Q: A tryptophan sits among the strands of this site, with several arginines around it. The target is the serine/threonine-protein kinase RsbW from Thermonema, and the binder is a nanobody.

Target: MRLNLNIPYDSRYLSDLRRFVWRALHSLALSEITLNQLVLAVDEVCSNLIVHVPAASTDRIWVEIILKEDLLIIEIVDTSGRSAFDMKGYTPPRIQALIRSRRKGGLGLRLVRSIMDKVDVFEREGCRVWRLQKALVSEKAS

Starting nanobody: QVQLQESGGGLVQAGGSLRLSCAASGSSIAELQVGWYRQAPGKQREFVAISNFDFDIYAGSVKGRFTISRDNAKNTVYLQMNSLEPEDTAVYYCNVFRDYKDYWGQGTQVTVSA

Computed backbone of the complex, before any changes:
Amino acid sequence: MRLNLNIPYDSRYLSDLRRFVWRALHSLALSEITLNQLVLAVDEVCSNLIVHVPAASTDRIWVEIILKEDLLIIEIVDTSGRSAFDMKGYTPPRIQALIRSRRKGGLGLRLVRSIMDKVDVFEREGCRVWRLQKALVSEKAS
Amino acid sequence: QVQLQESGGGLVQAGGSLRLSCAASGSSIAELQVGWYRQAPGKQREFVAISNFDFDIYAGSVKGRFTISRDNAKNTVYLQMNSLEPEDTAVYYCNVFRDYKDYWGQGTQVTVSA
Repeated sequence: MRLNLNIPYDSRYLSDLRRFVWRALHSLALSEITLNQLVLAVDEVCSNLIVHVPAASTDRIWVEIILKEDLLIIEIVDTSGRSAFDMKGYTPPRIQALIRSRRKGGLGLRLVRSIMDKVDVFEREGCRVWRLQKALVSEKAS
Repeated sequence: QVQLQESGGGLVQAGGSLRLSCAASGSSIAELQVGWYRQAPGKQREFVAISNFDFDIYAGSVKGRFTISRDNAKNTVYLQMNSLEPEDTAVYYCNVFRDYKDYWGQGTQVTVSA
């Protein structure tokens, strides 16, 4: 499974994102608690990007959901670096330091880490990528 | 490489309608997110609409008046614009985002007179 959506850097579109994540994962026979937690984790990362990243009007948050066997991979791509880079002289803030800081946005980021088995931040093609991973346990077999 | 060509712009009176087309080549749009943006004089390019497989997203200023659609067989994206207002005057751009790259058309001018 590989599904994607992009939204503007605008909190008015977070409800569309939550619906996208819900619909993508609903078919996986997850518990309602697990499904809600996954939606919440994606919502928290994207909400933090909207609040903290200075984005141009054409920048977007791109979310991709990938399922490999029982490993769920959600990549959240901050594209603001590409647009700012094209404007010459702009250097995006280092979000890695925000991840290490338990104070700034810490409650939401701690929540994401408590839900996901692994959270990584790296750069790909000039974009900053948040990769969230969770090993899924099928409840249908138990 | 995706190439995009917009058409269907023109001059229209307030309250009127236009339909924009965006013909794509070099790749199929069937599995891609496609969108429309616009740029008014002196302003930055702004979001108008995005089409995803299962639902569409609109800017608040155009919701209820504009409809994005696609014809995958023709590899074409449309923007139906109804109840046009002078504030809708802009160059309208088709967009595809793929593999961390933006692809834009050259734009089509829409002018809405009072």

How do they meet?

A: The nanobody's CDR3 covers that tryptophan, the target's Trp62, while CDR2 lies against a strand and a neighbouring helix. Numbering is sequential along each chain, following no antibody scheme. All structures and binding outcomes here are computed predictions rather than measured results.

Q: What does N52D in CDR2 do?

A: By the model, it makes binding far less likely. The binder's Asn52 hydrogen-bonds to the backbone of target Asn4, and the variant has no reliable placement. Aspartate cannot donate a hydrogen bond as the amide can, which may be why.

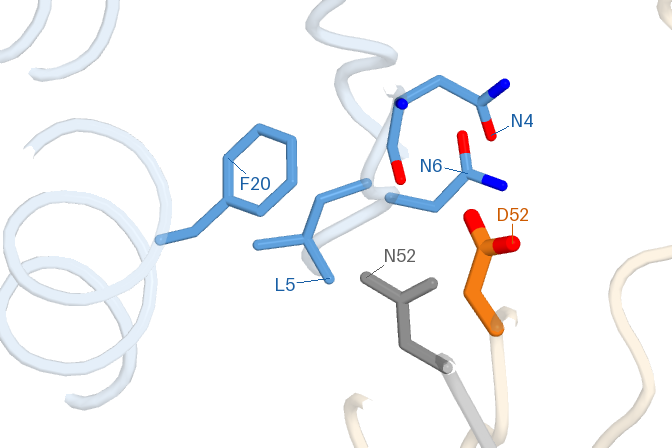
N52D near target Asn4, Leu5 and Asn6, with the old side chain gray, the new one orange and target residues blue. Throughout, dashed lines are the polar contacts of just the one model drawn; some don't hold up in repeat predictions, and the text doesn't count them.

Q: And I57A, in the same loop?

A: This variant is far less likely to bind, by the model. The binder's Ile57 rests against target Leu5, Tyr13 and Asp16. Alanine probably leaves that space unfilled, though the resulting complex is uncertain.

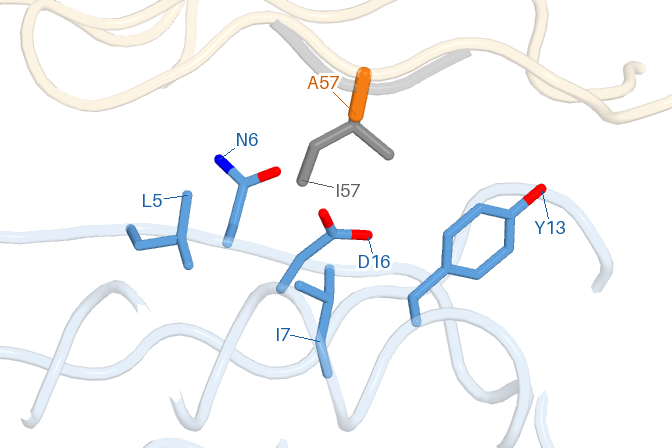
I57A overlaid on the earlier pose, with target Leu5, Tyr13 and Asp16.

Q: What about I57L?

A: Predicted binding is again far less likely, with no dependable structure. Leucine matches isoleucine in size and hydrophobicity, so the spot between target Leu5 and Tyr13 seems sensitive to where the side chain branches.

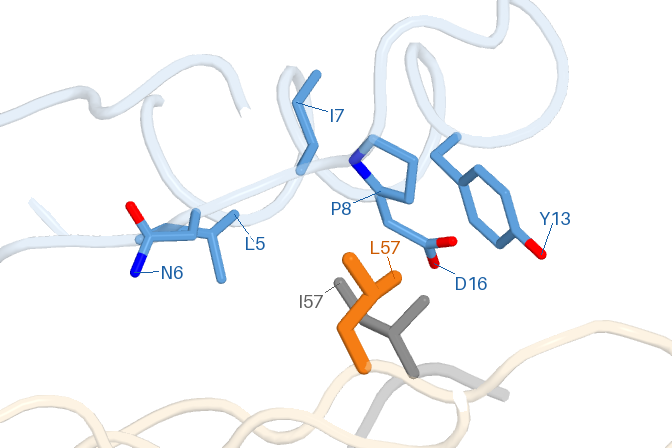
I57L beside target Leu5, Tyr13 and Asp16.

Q: How does N52H/K101Y fare?

A: The model finds it far less likely to bind and cannot place it firmly. The binder's Lys101 only grazes target Arg82, so disturbing Asn52's hydrogen bond is a plausible cause, but the changes are not separated.

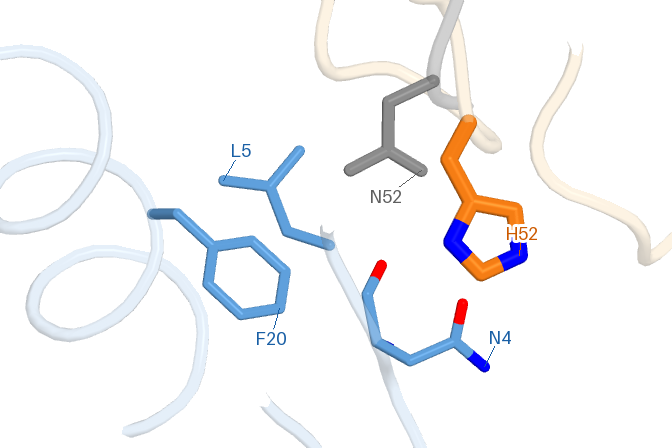
N52H beside target Asn4, Leu5 and Phe20.

Q: What happens with N95D/Y100N in CDR3?

A: Binding becomes far less likely in the model, and no clear pose emerges. The binder's Asn95 hardly reaches target Arg60, whereas its Tyr100 lies across target Trp62, Val77, Arg124, Glu125 and Cys127. Asparagine probably cannot cover that surface, although the new charge at 95 may also matter.

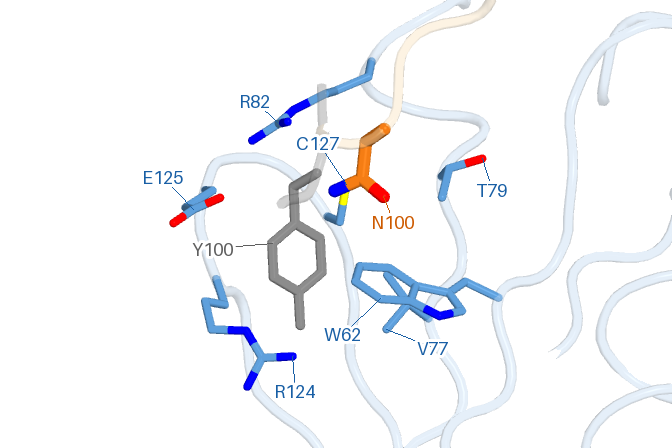
Y100N among target Trp62, Val77, Arg124 and Glu125.

Q: And D54N?

A: It is less likely to bind, by the model. The binder's Asp54 only brushes target Arg23, and the variant's position is unresolved, so the contacts do not explain the drop.

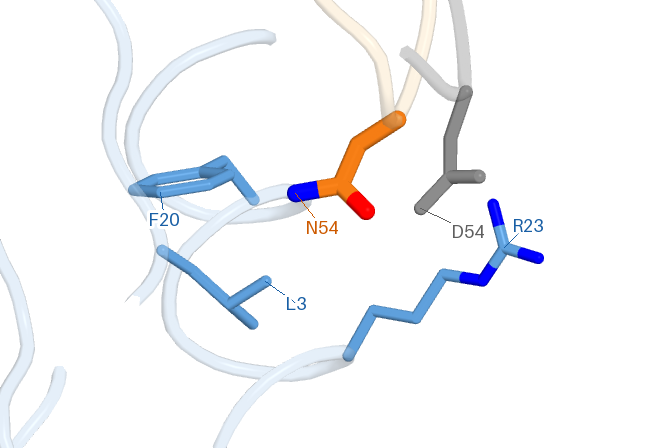
D54N near target Leu3, Phe20 and Arg23.

Q: What comes of F55Y/F97Y/D102H?

A: The model rates it less likely to bind, with an uncertain pose. The binder's Phe55 sits against target Leu5 and the helix around Phe20, its Phe97 against target Trp62, and its Asp102 forms a salt bridge with target Arg60. Burying new hydroxyls or removing that charge could each be costly.

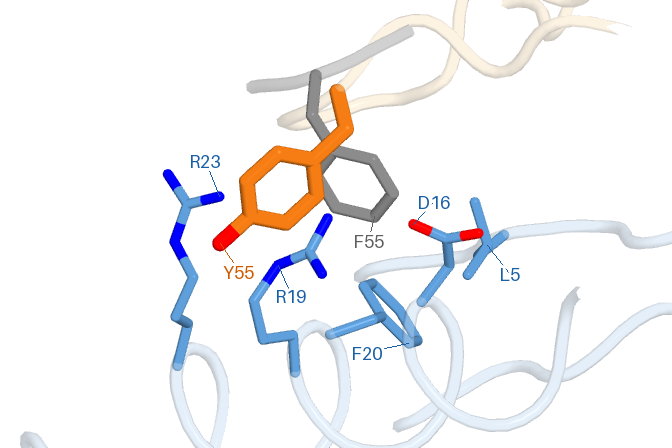
F55Y overlaid on the earlier pose, with target Leu5, Phe20 and Arg23.

Q: What about Q33A in CDR1?

A: It is far more likely to bind, by the model, and replaces the start as the current lead. The binder's Gln33 hydrogen-bonds to the backbone of target Asn6. Ala33 instead bonds through its own backbone to target Asn4 and touches Leu5 and Trp62. The binder's Phe97 also gains a backbone bond to target Asn4, while its Asn52 switches to target Asn6. The smaller side chain probably lets the loops settle closer to this strand.

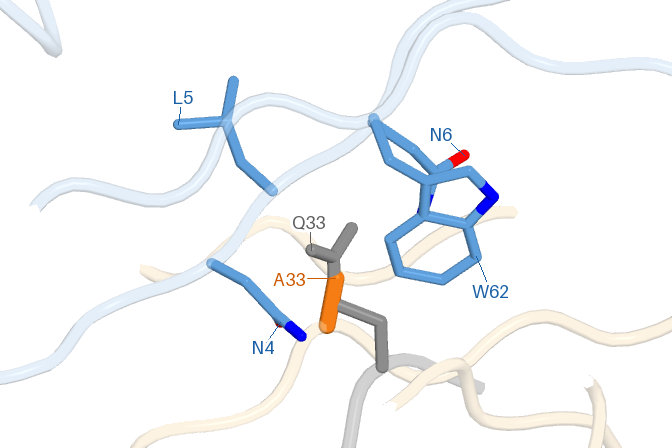
Q33A with target Asn4, Leu5, Asn6 and Trp62.

Q: On that lead, what does N52Y/N95E/F97I do?

A: It leaves predicted binding far less likely, with no trustworthy placement. In the lead, Asn52 meets target Leu5 and Asn6, Asn95 skims target Trp62, and Phe97 covers target Trp62, Val77 and Thr79. Crowding at 52, charge at 95 or the lost ring could be responsible.

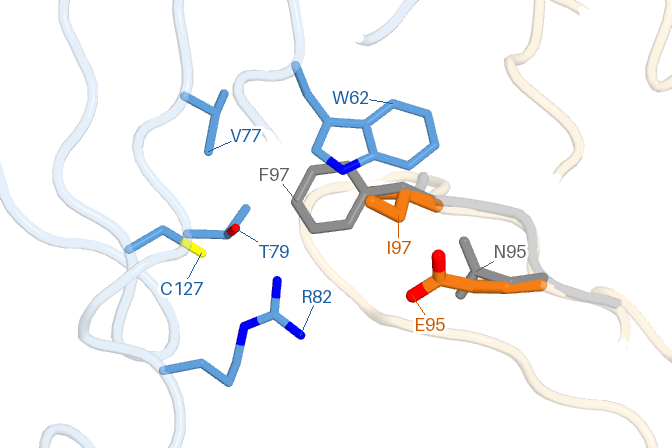
F97I/N95E overlaid on the earlier pose, with target Trp62, Val77 and Thr79.

Q: And E31D/D56A?

A: This pair is more likely to bind, by the model, and joins Q33A in the current lead. The binder's Asp31 keeps a backbone hydrogen bond to target Asn4 but gives up glutamate's packing against Arg2 and Leu3. Binder position 56 has no lasting contact either way. With other contacts both gained and lost, the improvement has no clear structural explanation.

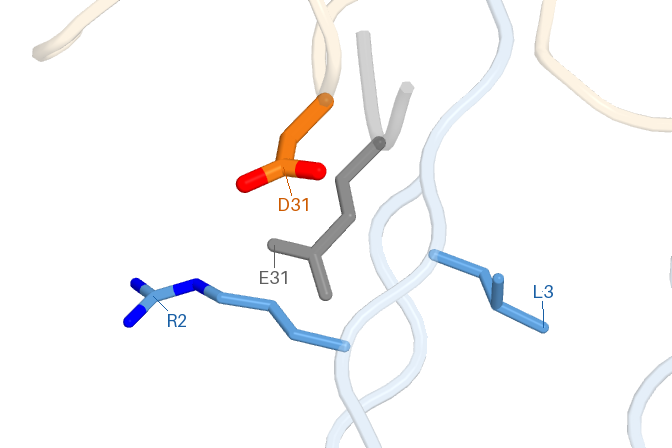
E31D beside target Arg2 and Leu3.

Q: How does F55E/F97R turn out?

A: By the model, it is far less likely to bind. The binder's Glu55 makes salt bridges with target Arg19 and Arg23 but loses the ring's packing against Leu5 and Phe20. Its Arg97 still meets target Trp62 and Thr79, yet brings positive charge close to Arg60. The new bridges apparently cannot offset the lost hydrophobic contact, the repulsion, or both.

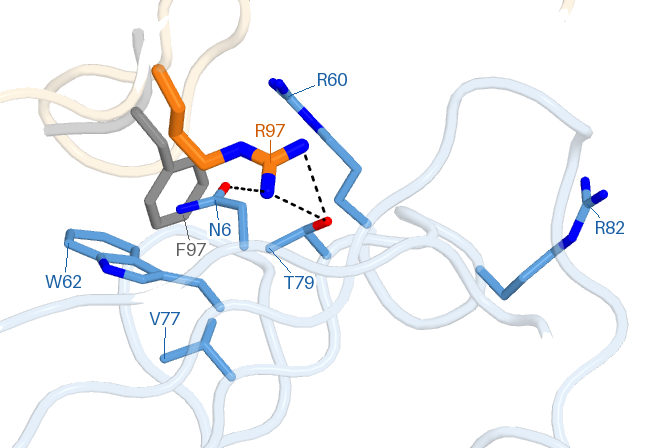
F97R near target Arg60, Trp62 and Thr79.

Q: What about L32H/K101S?

A: Modelled binding is far less likely. The binder's Leu32 has a faint contact with target Asn4 that histidine lacks, and its position 101 stays marginal beside target Arg82. A salt bridge from binder Asp102 to that arginine disappears, but the contacts hardly account for so large a drop.

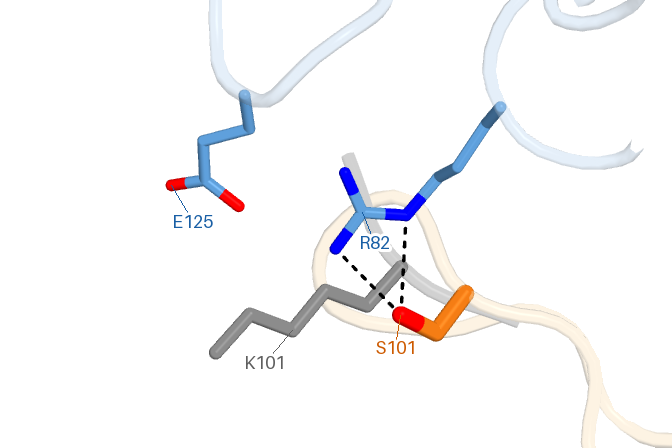
K101S near target Arg82 and Glu125.

Q: And I50N/Y100I?

A: It is about as likely to bind, by the model, so the current lead stays. The binder's Asn50 trades packing against target Leu5 and Asn6 for hydrogen bonds to Asn6. Its Ile100 retains contact with target Val77 and the backbone bond to Arg82, but loses tyrosine's hydrogen bond to Glu75. Both changes may be tolerated, or their effects may cancel.

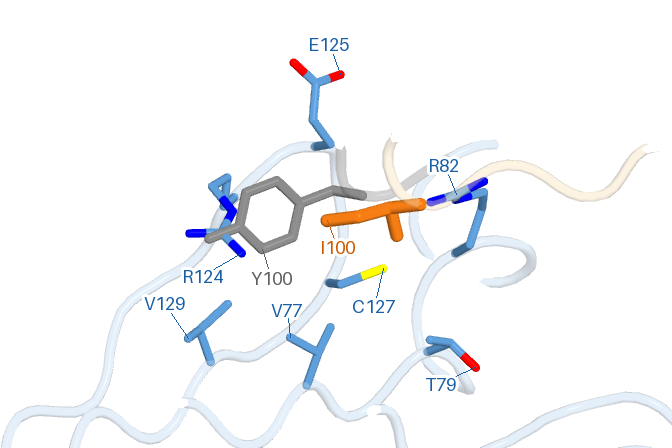
Y100I among target Val77, Arg82, Arg124 and Cys127.

Q: What does D54V/F55V/F97W give?

A: A variant more likely to bind, by the model, which becomes the current lead. The binder's Val54 keeps a backbone bond to target Arg23 and adds packing against Phe20 and Arg23, while its Val55 still covers target Leu5 and Phe20. Its Trp97 stays on target Trp62, reaches Glu64 and gains a backbone bond to Asn4. Broader nonpolar contact probably helps, though no single change can take the credit.

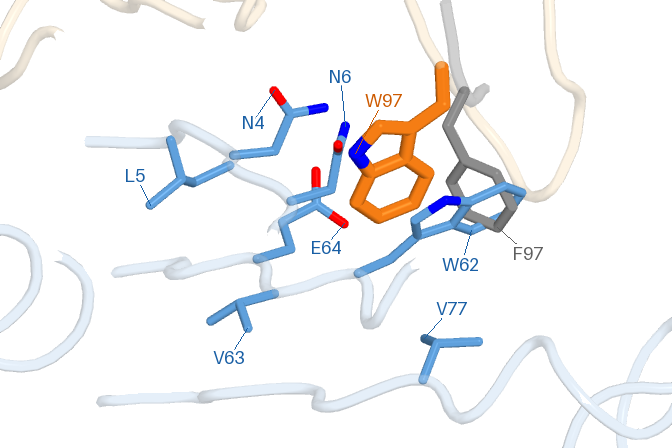
F97W with target Asn4, Trp62 and Glu64.

Q: How about Y100Q/D102N?

A: The model makes this one far less likely to bind. The binder's Gln100 keeps only target Arg124 from tyrosine's broad footprint, and its Asn102 loses both the salt bridge to target Arg60 and the contact with Trp62. Its Trp97 also lets go of target Asn4, suggesting that CDR3 loosens more widely.

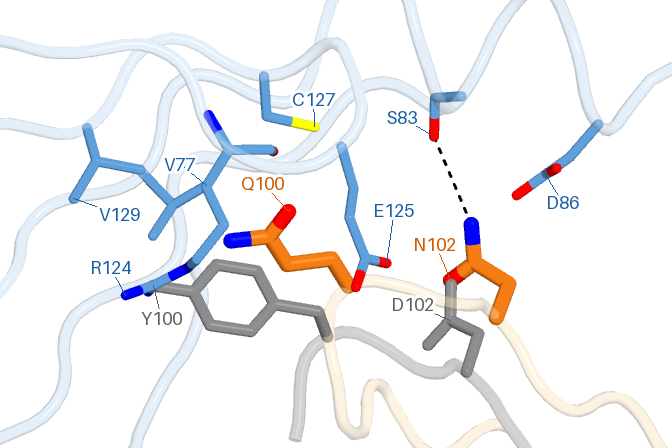
Y100Q/D102N with target Val77, Ser83, Asp86 and Arg124.

Q: And Y58F?

A: The predicted chance of binding is essentially unchanged, and the change is not kept. Either ring only skims target Tyr13, so the hydroxyl seems to contribute little.

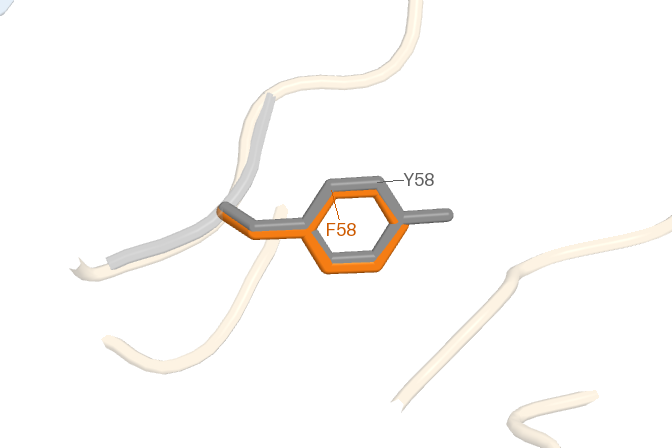
Y58F in close-up on the binder.

Q: What happens with N95G/Y100E?

A: It is far less likely to bind, by the model, and has no settled pose. In the current lead, Asn95 hydrogen-bonds to target Arg60, which glycine has no side chain to do. Glutamate at binder position 100 would replace a ring with negative charge near target Glu75 and Glu125. Either could hurt.

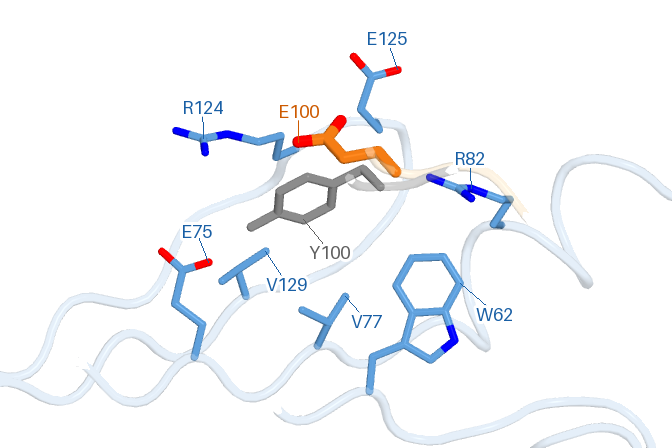
Y100E overlaid on the earlier pose, with target Glu75, Val77, Arg124 and Glu125.

Q: Which design is best overall?

A: The one carrying E31D/Q33A/D54V/F55V/D56A/F97W. By the model, it is far more likely to bind than the start, and its interface is predicted with confidence.

Final nanobody: QVQLQESGGGLVQAGGSLRLSCAASGSSIADLAVGWYRQAPGKQREFVAISNFVVAIYAGSVKGRFTISRDNAKNTVYLQMNSLEPEDTAVYYCNVWRDYKDYWGQGTQVTVSA

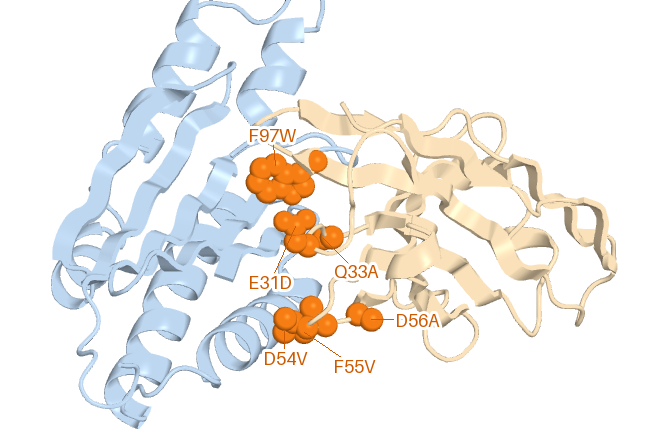
The final complex, with the target pale blue, the binder pale orange and side chains that differ from the start as orange spheres.

Q: So what does this target want from a binder?

A: Along the target strand from Asn4 to Asn6, the predictions favor a small alanine at binder position 33, the only gain traced to a single change, together with the binder's hydrogen-bonding Asn52. Toward the target helix, they favor isoleucine at binder position 57 and nonpolar side chains at 54 and 55, although those valines are only seen together with Trp97.

In CDR3, they favor a large aromatic at 97 against target Trp62, tyrosine at 100 over target Val77 (isoleucine may also serve), and Asn95 and Asp102 facing target Arg60. This evidence comes from combined changes, so it is less certain.

The predictions argue against shrinking or reshaping the binder's Ile57 and against replacing its Asn52. Variants with asparagine, glutamine or glutamate at 100 all fare poorly, as does exchanging the rings at 55 and 97 for charges, even when salt bridges form.